# Shaping a minibinder against a Sphingobium antitoxin protein

At the center of this binding site sat a glycine. Having no side chain, it left an open patch on one of the target's helices, with glutamines close by, isoleucines and leucines to one side, and an arginine-bearing loop to the other. The target was the antitoxin Xre/MbcA/ParS-like toxin-binding domain-containing protein from Sphingobium.

Here was its sequence: MARQSGRFSSGPRLSPEQAARQGRISQIVIARLGATAAIDFLNGYDEKLGGRPLELAINSVEGLRAVEERLEDQANA

We began with this 71-residue minibinder: SREEVKQLIDFIKNWAENLEHIPKDMEIRSNAQVILKLIEEVREEFELTEEDKRELKEAEEKVKKVLEELQ

Predicted structure:
């Protein structure tokens, strides 16, 4: 998770597709959980996902889908 | 709660930094509006140091510049 400190976020820039996925998942999670809980979720480690949700969503379309499904599972639990 | 504020500001800064990389036919305007709202919520809900305020202002200016360039 490049969000453990602000320094990583100032380094490598996201590709267009990665930036779009960052924006999409951020909006969805904030709308669902509110700002504070969303950041805790996105930057924390999730055992069911096997990684940090924001990082997973940024890295691939499959990761984005997994995080979206994880949010639905939390809503139904 | 100092950790929560720092995490929120870092998140905002990173999102604002990458906003300009989103393809122009995507949701740049929607992203920008959410970032600006989030910045205002942080200003309203938390006590901020002067450095926090400066960092939020810098992110805010970056987002506004992206919106201006979209026309």

All structures and effects came from comparing computer predictions, and none was measured.

The binder laid its first helix across that glycine, target Gly23, with its second helix alongside. Each mutant was made from the best design so far, which I'll call the template. Residues belong to the binder unless I assign them to the target.

## Trp15Thr/His21Tyr

With Trp15Thr/His21Tyr, the binder was predicted to grip the target far worse. On the first helix, Trp15 had covered the target's Gln22, Gly23, Ser26, Gln27 and Ile30, while His21 had leaned on target Arg13. The mutant could not be placed reliably, so we had no new contacts to inspect. Losing the broad ring over the glycine seemed the likelier cause, though the changes came together.

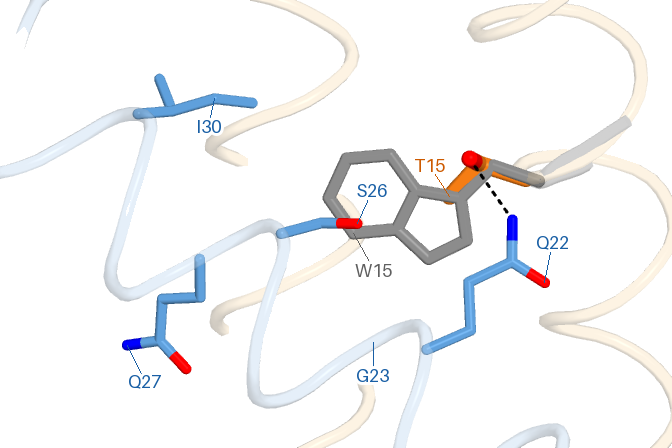
Trp15Thr, with the old side chain in gray, the new one in orange, and target Gln22, Gly23, Ser26, Gln27 and Ile30 in blue. These views use one predicted model apiece and draw its polar contacts as dashes; the discussion ignores those that don't recur across predictions.

## Leu8Tyr/Phe11Val

The Leu8Tyr/Phe11Val mutant showed a large loss of predicted affinity. Tyr8 kept leucine's contacts with target Ala35 and Ile39 and added a hydrogen bond to the backbone of target Thr36. But where Phe11 had reached the target's Ser26, Ile39, Leu42 and Leu54, valine reached only Ile39. A new hydrogen bond apparently could not make up for uncovering a largely hydrophobic patch.

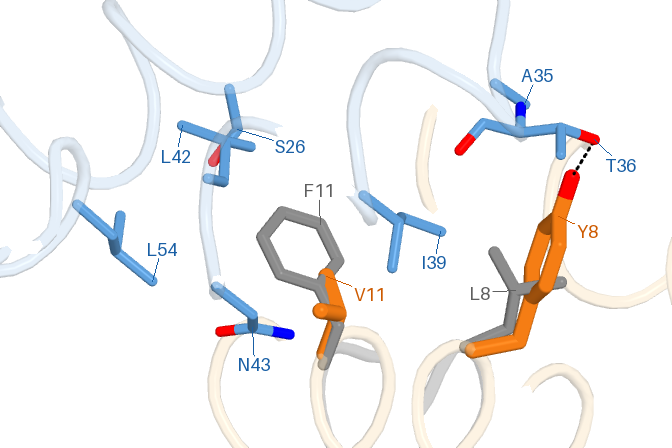
Leu8Tyr/Phe11Val among target Ser26, Ala35, Thr36, Ile39, Leu42 and Leu54.

## Glu4Lys/Asn14Ser

Glu4Lys/Asn14Ser was modelled as a better binder. Early in the first helix, Glu4 had held its negative charge near target Asp40, and lysine turned that repulsion into a salt bridge. Ser14 preserved asparagine's hydrogen bond to target Gln22, although Glu17 lost its salt bridge to target Arg13. The charge reversal was a plausible but unisolated explanation. Both changes entered the template.

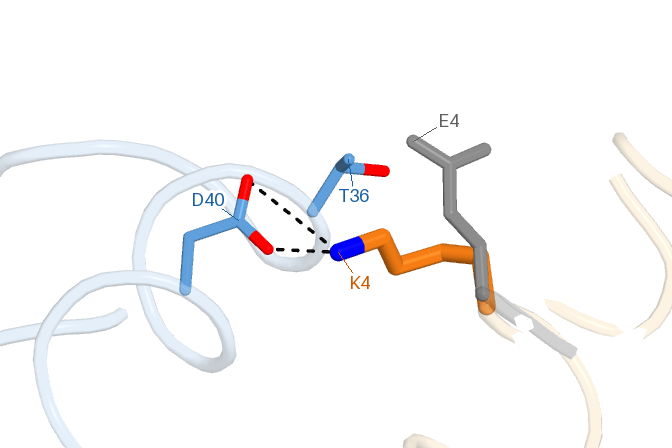
Glu4Lys beside target Thr36 and Asp40.

## Lys4Met

For Lys4Met, the computed effect on binding was favorable. Methionine gave up the salt bridge to target Asp40, stayed against target Thr36 and also reached target Ile39. Nearby, Gln7 gained a hydrogen bond to target Asn43. Hydrophobic packing may have been worth more here than a charge pair competing with water. Met4 was carried forward.

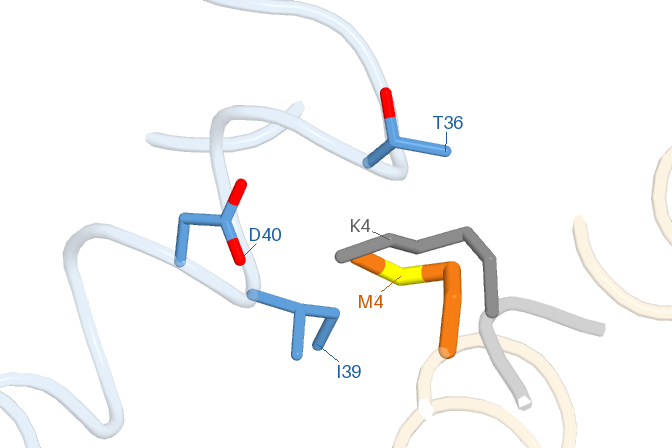
Lys4Met with target Thr36, Ile39 and Asp40.

## Ser14Thr/Asn31Phe/Arg54Lys

Ser14Thr/Asn31Phe/Arg54Lys was expected to leave the binder holding the target less tightly. Thr14 lost the hydrogen bond to target Gln22. On the second helix, Phe31 added target Arg24 to existing contacts with target Gly23 and Gln27, while position 54, on the third helix, had no lasting contact before or after. Met4, Gln7 and Phe11 each lost a contact, suggesting a less well seated first helix.

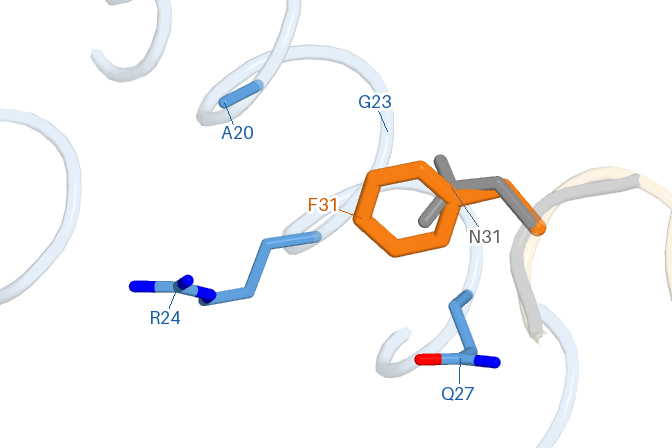
Asn31Phe near target Ala20, Gly23, Arg24 and Gln27.

## Ser14Ala/Val34Ile

With Ser14Ala/Val34Ile, the predicted grip was worse. Alanine, lacking a hydroxyl, only grazed target Gln22, while Ile34 rested on target Gln27 just as valine had. Gln7 also lost its bond to target Asn43. The missing serine hydrogen bond was the more obvious suspect, though it was not tested alone.

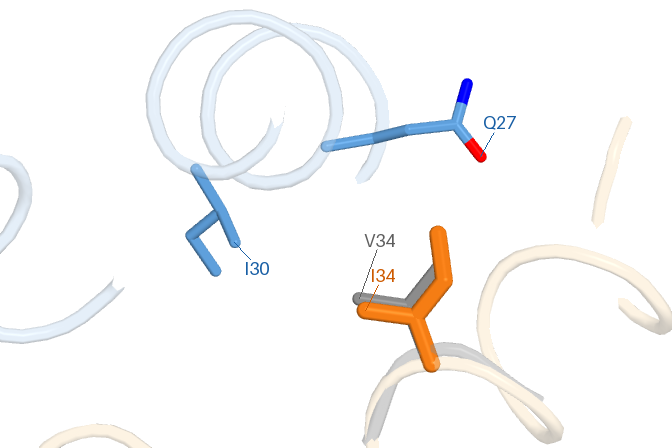
Val34Ile beside target Gln27 and Ile30.

## Glu17Pro

The Glu17Pro mutant lost predicted affinity. Glu17 had only brushed the target's Ser10 and Arg13, and proline made no stable contact. Proline lacks the backbone hydrogen a helix needs, so it may have distorted the first helix. Consistent with that, hydrogen bonds around target Gln22 rearranged, and distant Met4 slipped off target Ile39.

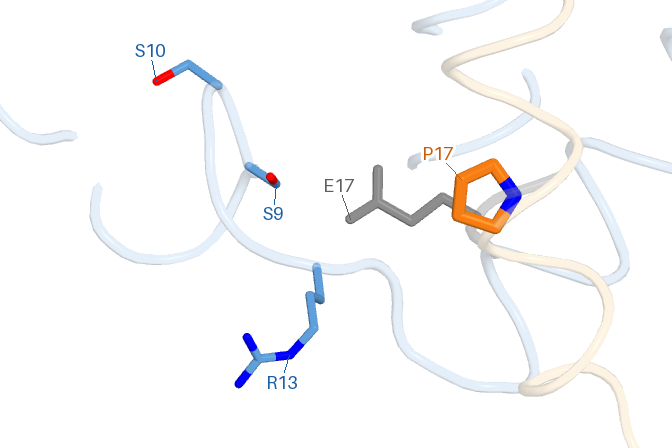
Glu17Pro near target Ser9, Ser10 and Arg13.

## Asn31Val

Asn31Val came out of the prediction as a worse binder. Asparagine had lain against target Gly23 and Gln27, whereas valine kept only the glycine contact. Neighboring Glu27 on the binder also lost its hydrogen bond to target Gln27. A branched, nonpolar side chain seemed a poorer match for this polar edge than an amide.

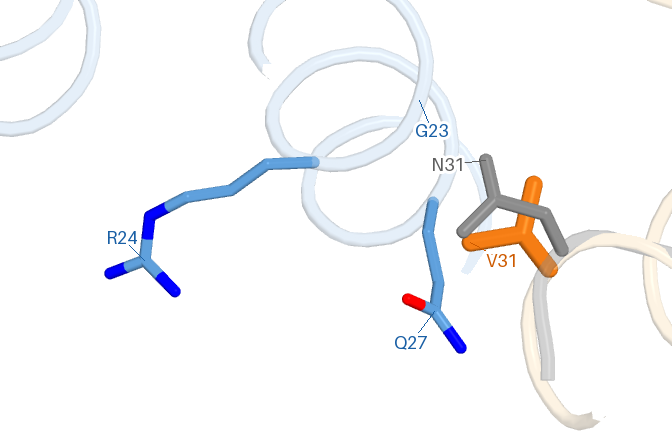
Asn31Val facing target Gly23, Arg24 and Gln27.

## Glu17Gln/His21Ala/Val34Phe

The modelled effect of Glu17Gln/His21Ala/Val34Phe on binding was favorable. His21 had rested on target Arg13, whereas Ala21 lightly met the target's Leu14, Pro16 and Ala19. The arginine now lay against Gln17, with a backbone hydrogen bond between them, and formed a salt bridge with Glu20, despite approaching the like charge of Lys62. Phe34 kept valine's contact with target Gln27.

Removing the histidine may have let the arginine find better partners, but no single change could take the credit. All three joined the template.

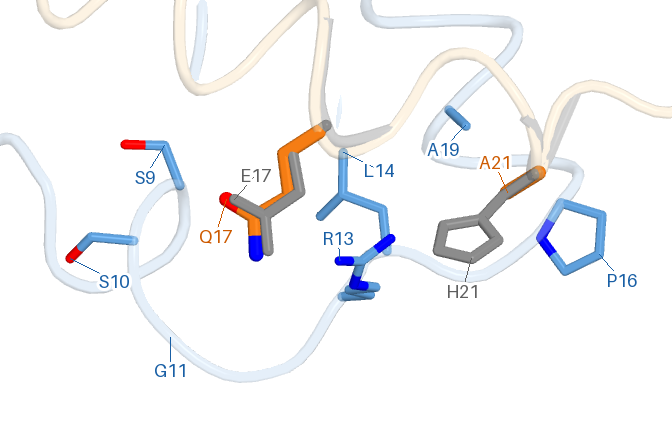
Glu17Gln/His21Ala with target residues including Arg13, Leu14, Pro16 and Ala19.

## Gln7Leu/Leu38Phe

Gln7Leu/Leu38Phe was predicted to leave the design binding far less tightly. Leu7 still touched target Ile39 but could not replace glutamine's hydrogen bond to target Asn43. On the second helix, Phe38 pressed against target Ile30 and Ala35, which leucine had only skimmed, and Glu20 lost its salt bridge to target Arg13. Added hydrophobic surface apparently did not repay those polar losses.

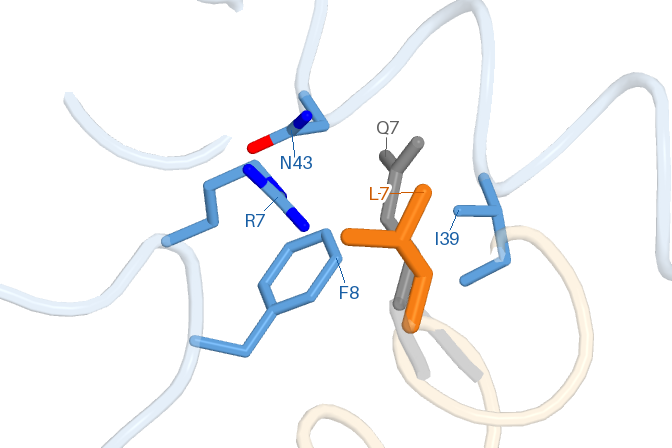
Gln7Leu with target Arg7, Phe8, Ile39 and Asn43.

## Asn18Ala/Pro23Trp

With Asn18Ala/Pro23Trp, the binder had a weaker computed grip. Asn18 had nestled against target Leu14 and hydrogen-bonded to its backbone, but alanine simply touched target Ala19. In the binder's loop, Trp23 met target Pro16 as proline had. The cost could have come from releasing the target's backbone, from losing proline's rigidity, or both.

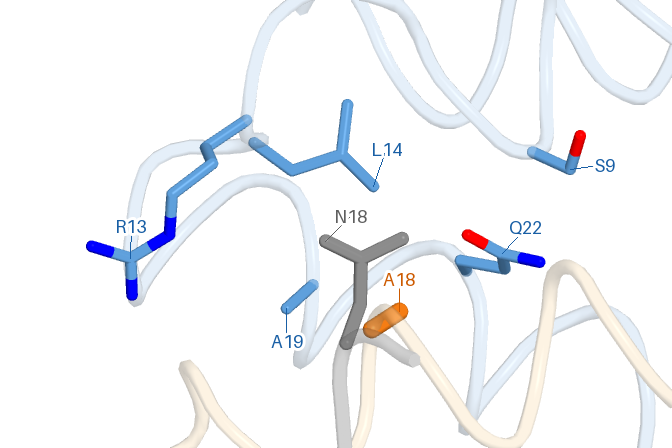
Asn18Ala near target Arg13, Leu14, Ala19 and Gln22.

## Ser14Ala/Leu38Ile

In the Ser14Ala/Leu38Ile mutant, predicted affinity fell sharply. Alanine again dropped the hydrogen bond to target Gln22, while Ile38 settled on target Ile30. Met4, Gln7 and Phe11 lost contacts with the target's Ile39, Asn43 and Leu54, respectively. Either change might have disturbed how the first helix sat.

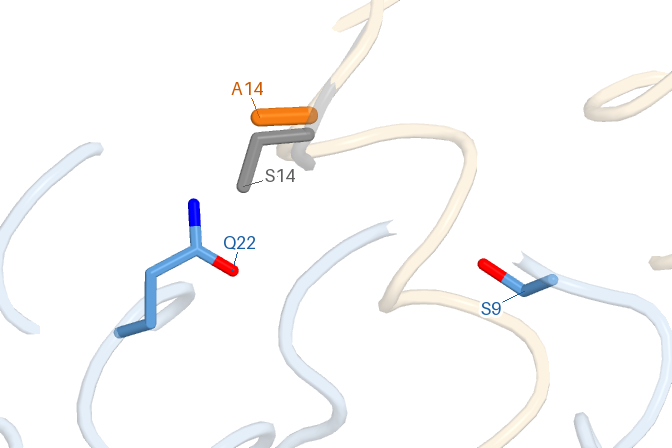
Ser14Ala beside target Ser9 and Gln22.

## Phe11Val/Trp15Asn/Pro23Lys

Phe11Val/Trp15Asn/Pro23Lys was modelled as a far worse binder. Val11 scarcely reached target Ser26 and Ile39, and Asn15 traded tryptophan's broad coverage for a hydrogen bond to the backbone of target Gly23. Lys23 stayed on target Pro16. The binder shifted and Asn18 let go of target Leu14, suggesting that the two aromatic rings had helped set its position.

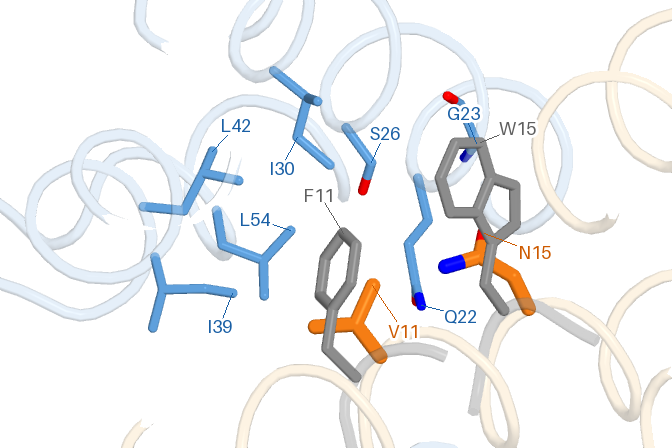
Phe11Val/Trp15Asn among target Gln22, Gly23, Ser26, Ile30, Ile39, Leu42 and Leu54.

## Met4Asn/Ala21Met/Phe34Asn

For Met4Asn/Ala21Met/Phe34Asn, the predicted effect on binding was unfavorable. Asn4 lost target Ile39 and only grazed target Thr36 and Asp40. Met21 leaned on target Pro16 and Asn34 hydrogen-bonded to target Gln27, but Gln7 and Glu20 lost their polar links to target Asn43 and Arg13. Losses at both ends of the first helix seemed to outweigh the additions.

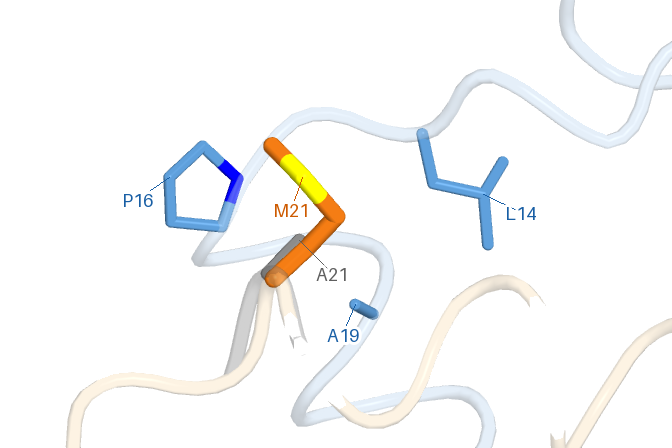
Ala21Met near target Leu14, Pro16 and Ala19.

## Ser14Val/Trp15Asn/Asn31Leu

Ser14Val/Trp15Asn/Asn31Leu was expected to leave the binder much more loosely attached. Val14 could not hydrogen-bond to target Gln22, and Asn15 only skimmed the surface tryptophan had covered. Leu31 made firmer contact with target Gly23, yet the binder moved out of position. As in the earlier mutants lacking Trp15, other changes shared the suspicion.

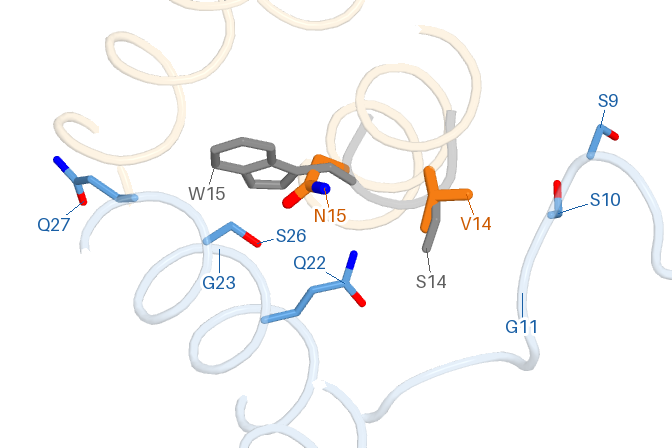
Ser14Val/Trp15Asn with target residues including Gln22, Gly23, Ser26 and Gln27.

## Leu38Phe

With Leu38Phe alone, the modelled grip was worse. The ring made fuller contact with target Ile30 and Ala35, but far away Glu20 lost its salt bridge to target Arg13. Extra bulk may have tilted the binder. The penalty was smaller than for Gln7Leu/Leu38Phe on the same template, implying that Gln7Leu had added a cost of its own.

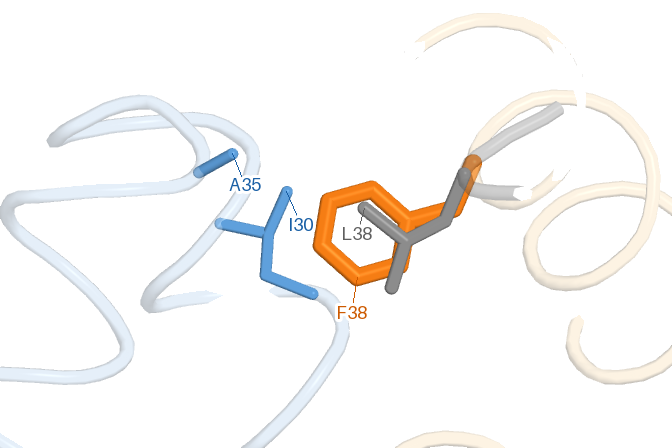
Leu38Phe beside target Ile30 and Ala35.

## Leu8Ile/Ala21Gly

The Leu8Ile/Ala21Gly mutant suffered a large drop in computed affinity. Ile8 kept target Ile39 but lost target Ala35, and Gly21 retained only a faint contact with target Pro16. Both Met4 and Gln7 came away from target Ile39. Isoleucine's branching near the backbone may have spoiled the fit, and glycine may have loosened the helix end.

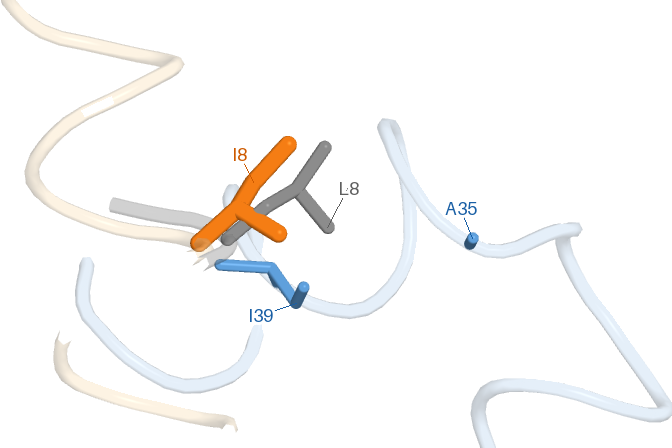
Leu8Ile facing target Ala35 and Ile39.

## Asn31Asp

Asn31Asp was predicted to make a far worse binder. In this template, Asn31 had only brushed target Gly23 and Gln27, while aspartate sat against the first and hydrogen-bonded to the second. Those local contacts did not explain the result. Glu20 did lose its salt bridge to target Arg13, and stripping water from a charged side chain may also have been costly.

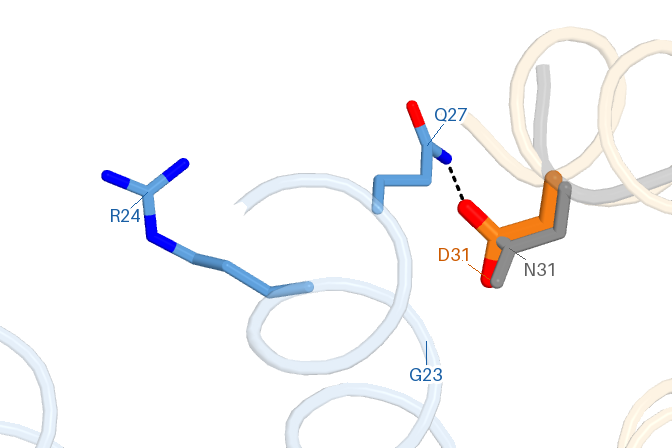
Asn31Asp near target Gly23, Arg24 and Gln27.

## Phe34His/Glu41Lys

The computed effect of Phe34His/Glu41Lys on binding was about neutral. His34 stayed against target Gln27 and added a hydrogen bond, while Lys41, further along the second helix, firmed up a faint contact with target Ala35. Leu8 lost that same alanine, and Glu20 lost its salt bridge. Gains and losses may have cancelled, and the template stayed unchanged.

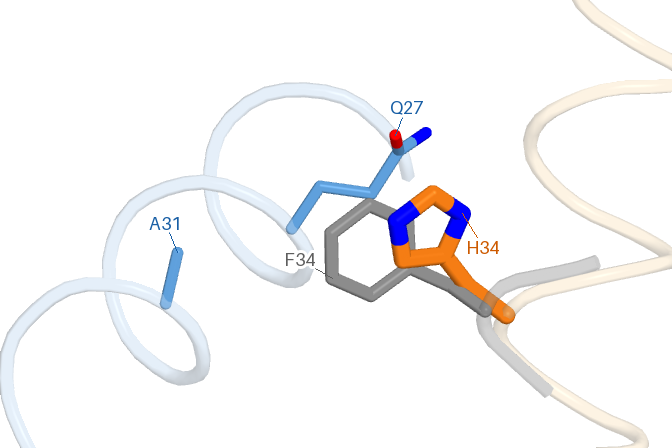
Phe34His beside target Gln27 and Ala31.

## The resulting design

The best design overall carried Glu4Met/Asn14Ser/Glu17Gln/His21Ala/Val34Phe. It was predicted to bind far better than the starting design, with a confidently modelled interface.

This was its sequence: SREMVKQLIDFIKSWAQNLEAIPKDMEIRSNAQFILKLIEEVREEFELTEEDKRELKEAEEKVKKVLEELQ

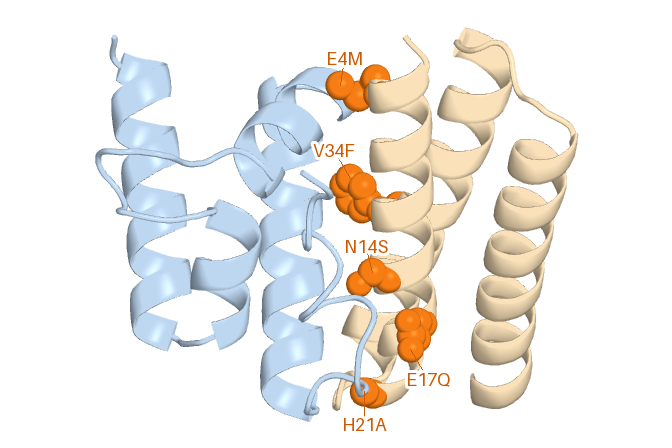
The whole final complex, with the target pale blue, the binder pale orange, and side chains that differ from the start as orange spheres.

## What this target wanted from a binder

The predictions favored an aromatic center on the first helix, with Trp15 over target Gly23 and Phe11 against the target's Ile30, Ile39, Leu42 and Leu54. Beside it, they favored nonpolar Met4 and Leu8 around target Ile39, with methionine outperforming even a salt-bridging lysine.

Around that center, they favored neutral hydrogen-bonding side chains: Gln7 for target Asn43, Ser14 for target Gln22, and Asn18 for the backbone of target Leu14. Target Arg13 was best served by Gln17 and Glu20 alongside a small Ala21. Most of these preferences rested on combined changes. On the second helix, single changes supported Asn31 and Leu38, while position 34 appeared to accept either phenylalanine or histidine.

The predictions argued against shrinking the central aromatics, proline at 17, valine or aspartate at 31, phenylalanine at 38, and probably an acid facing target Asp40. They also favored keeping the whole first helix seated over adding a local contact, since many mutants gained one and still fared worse.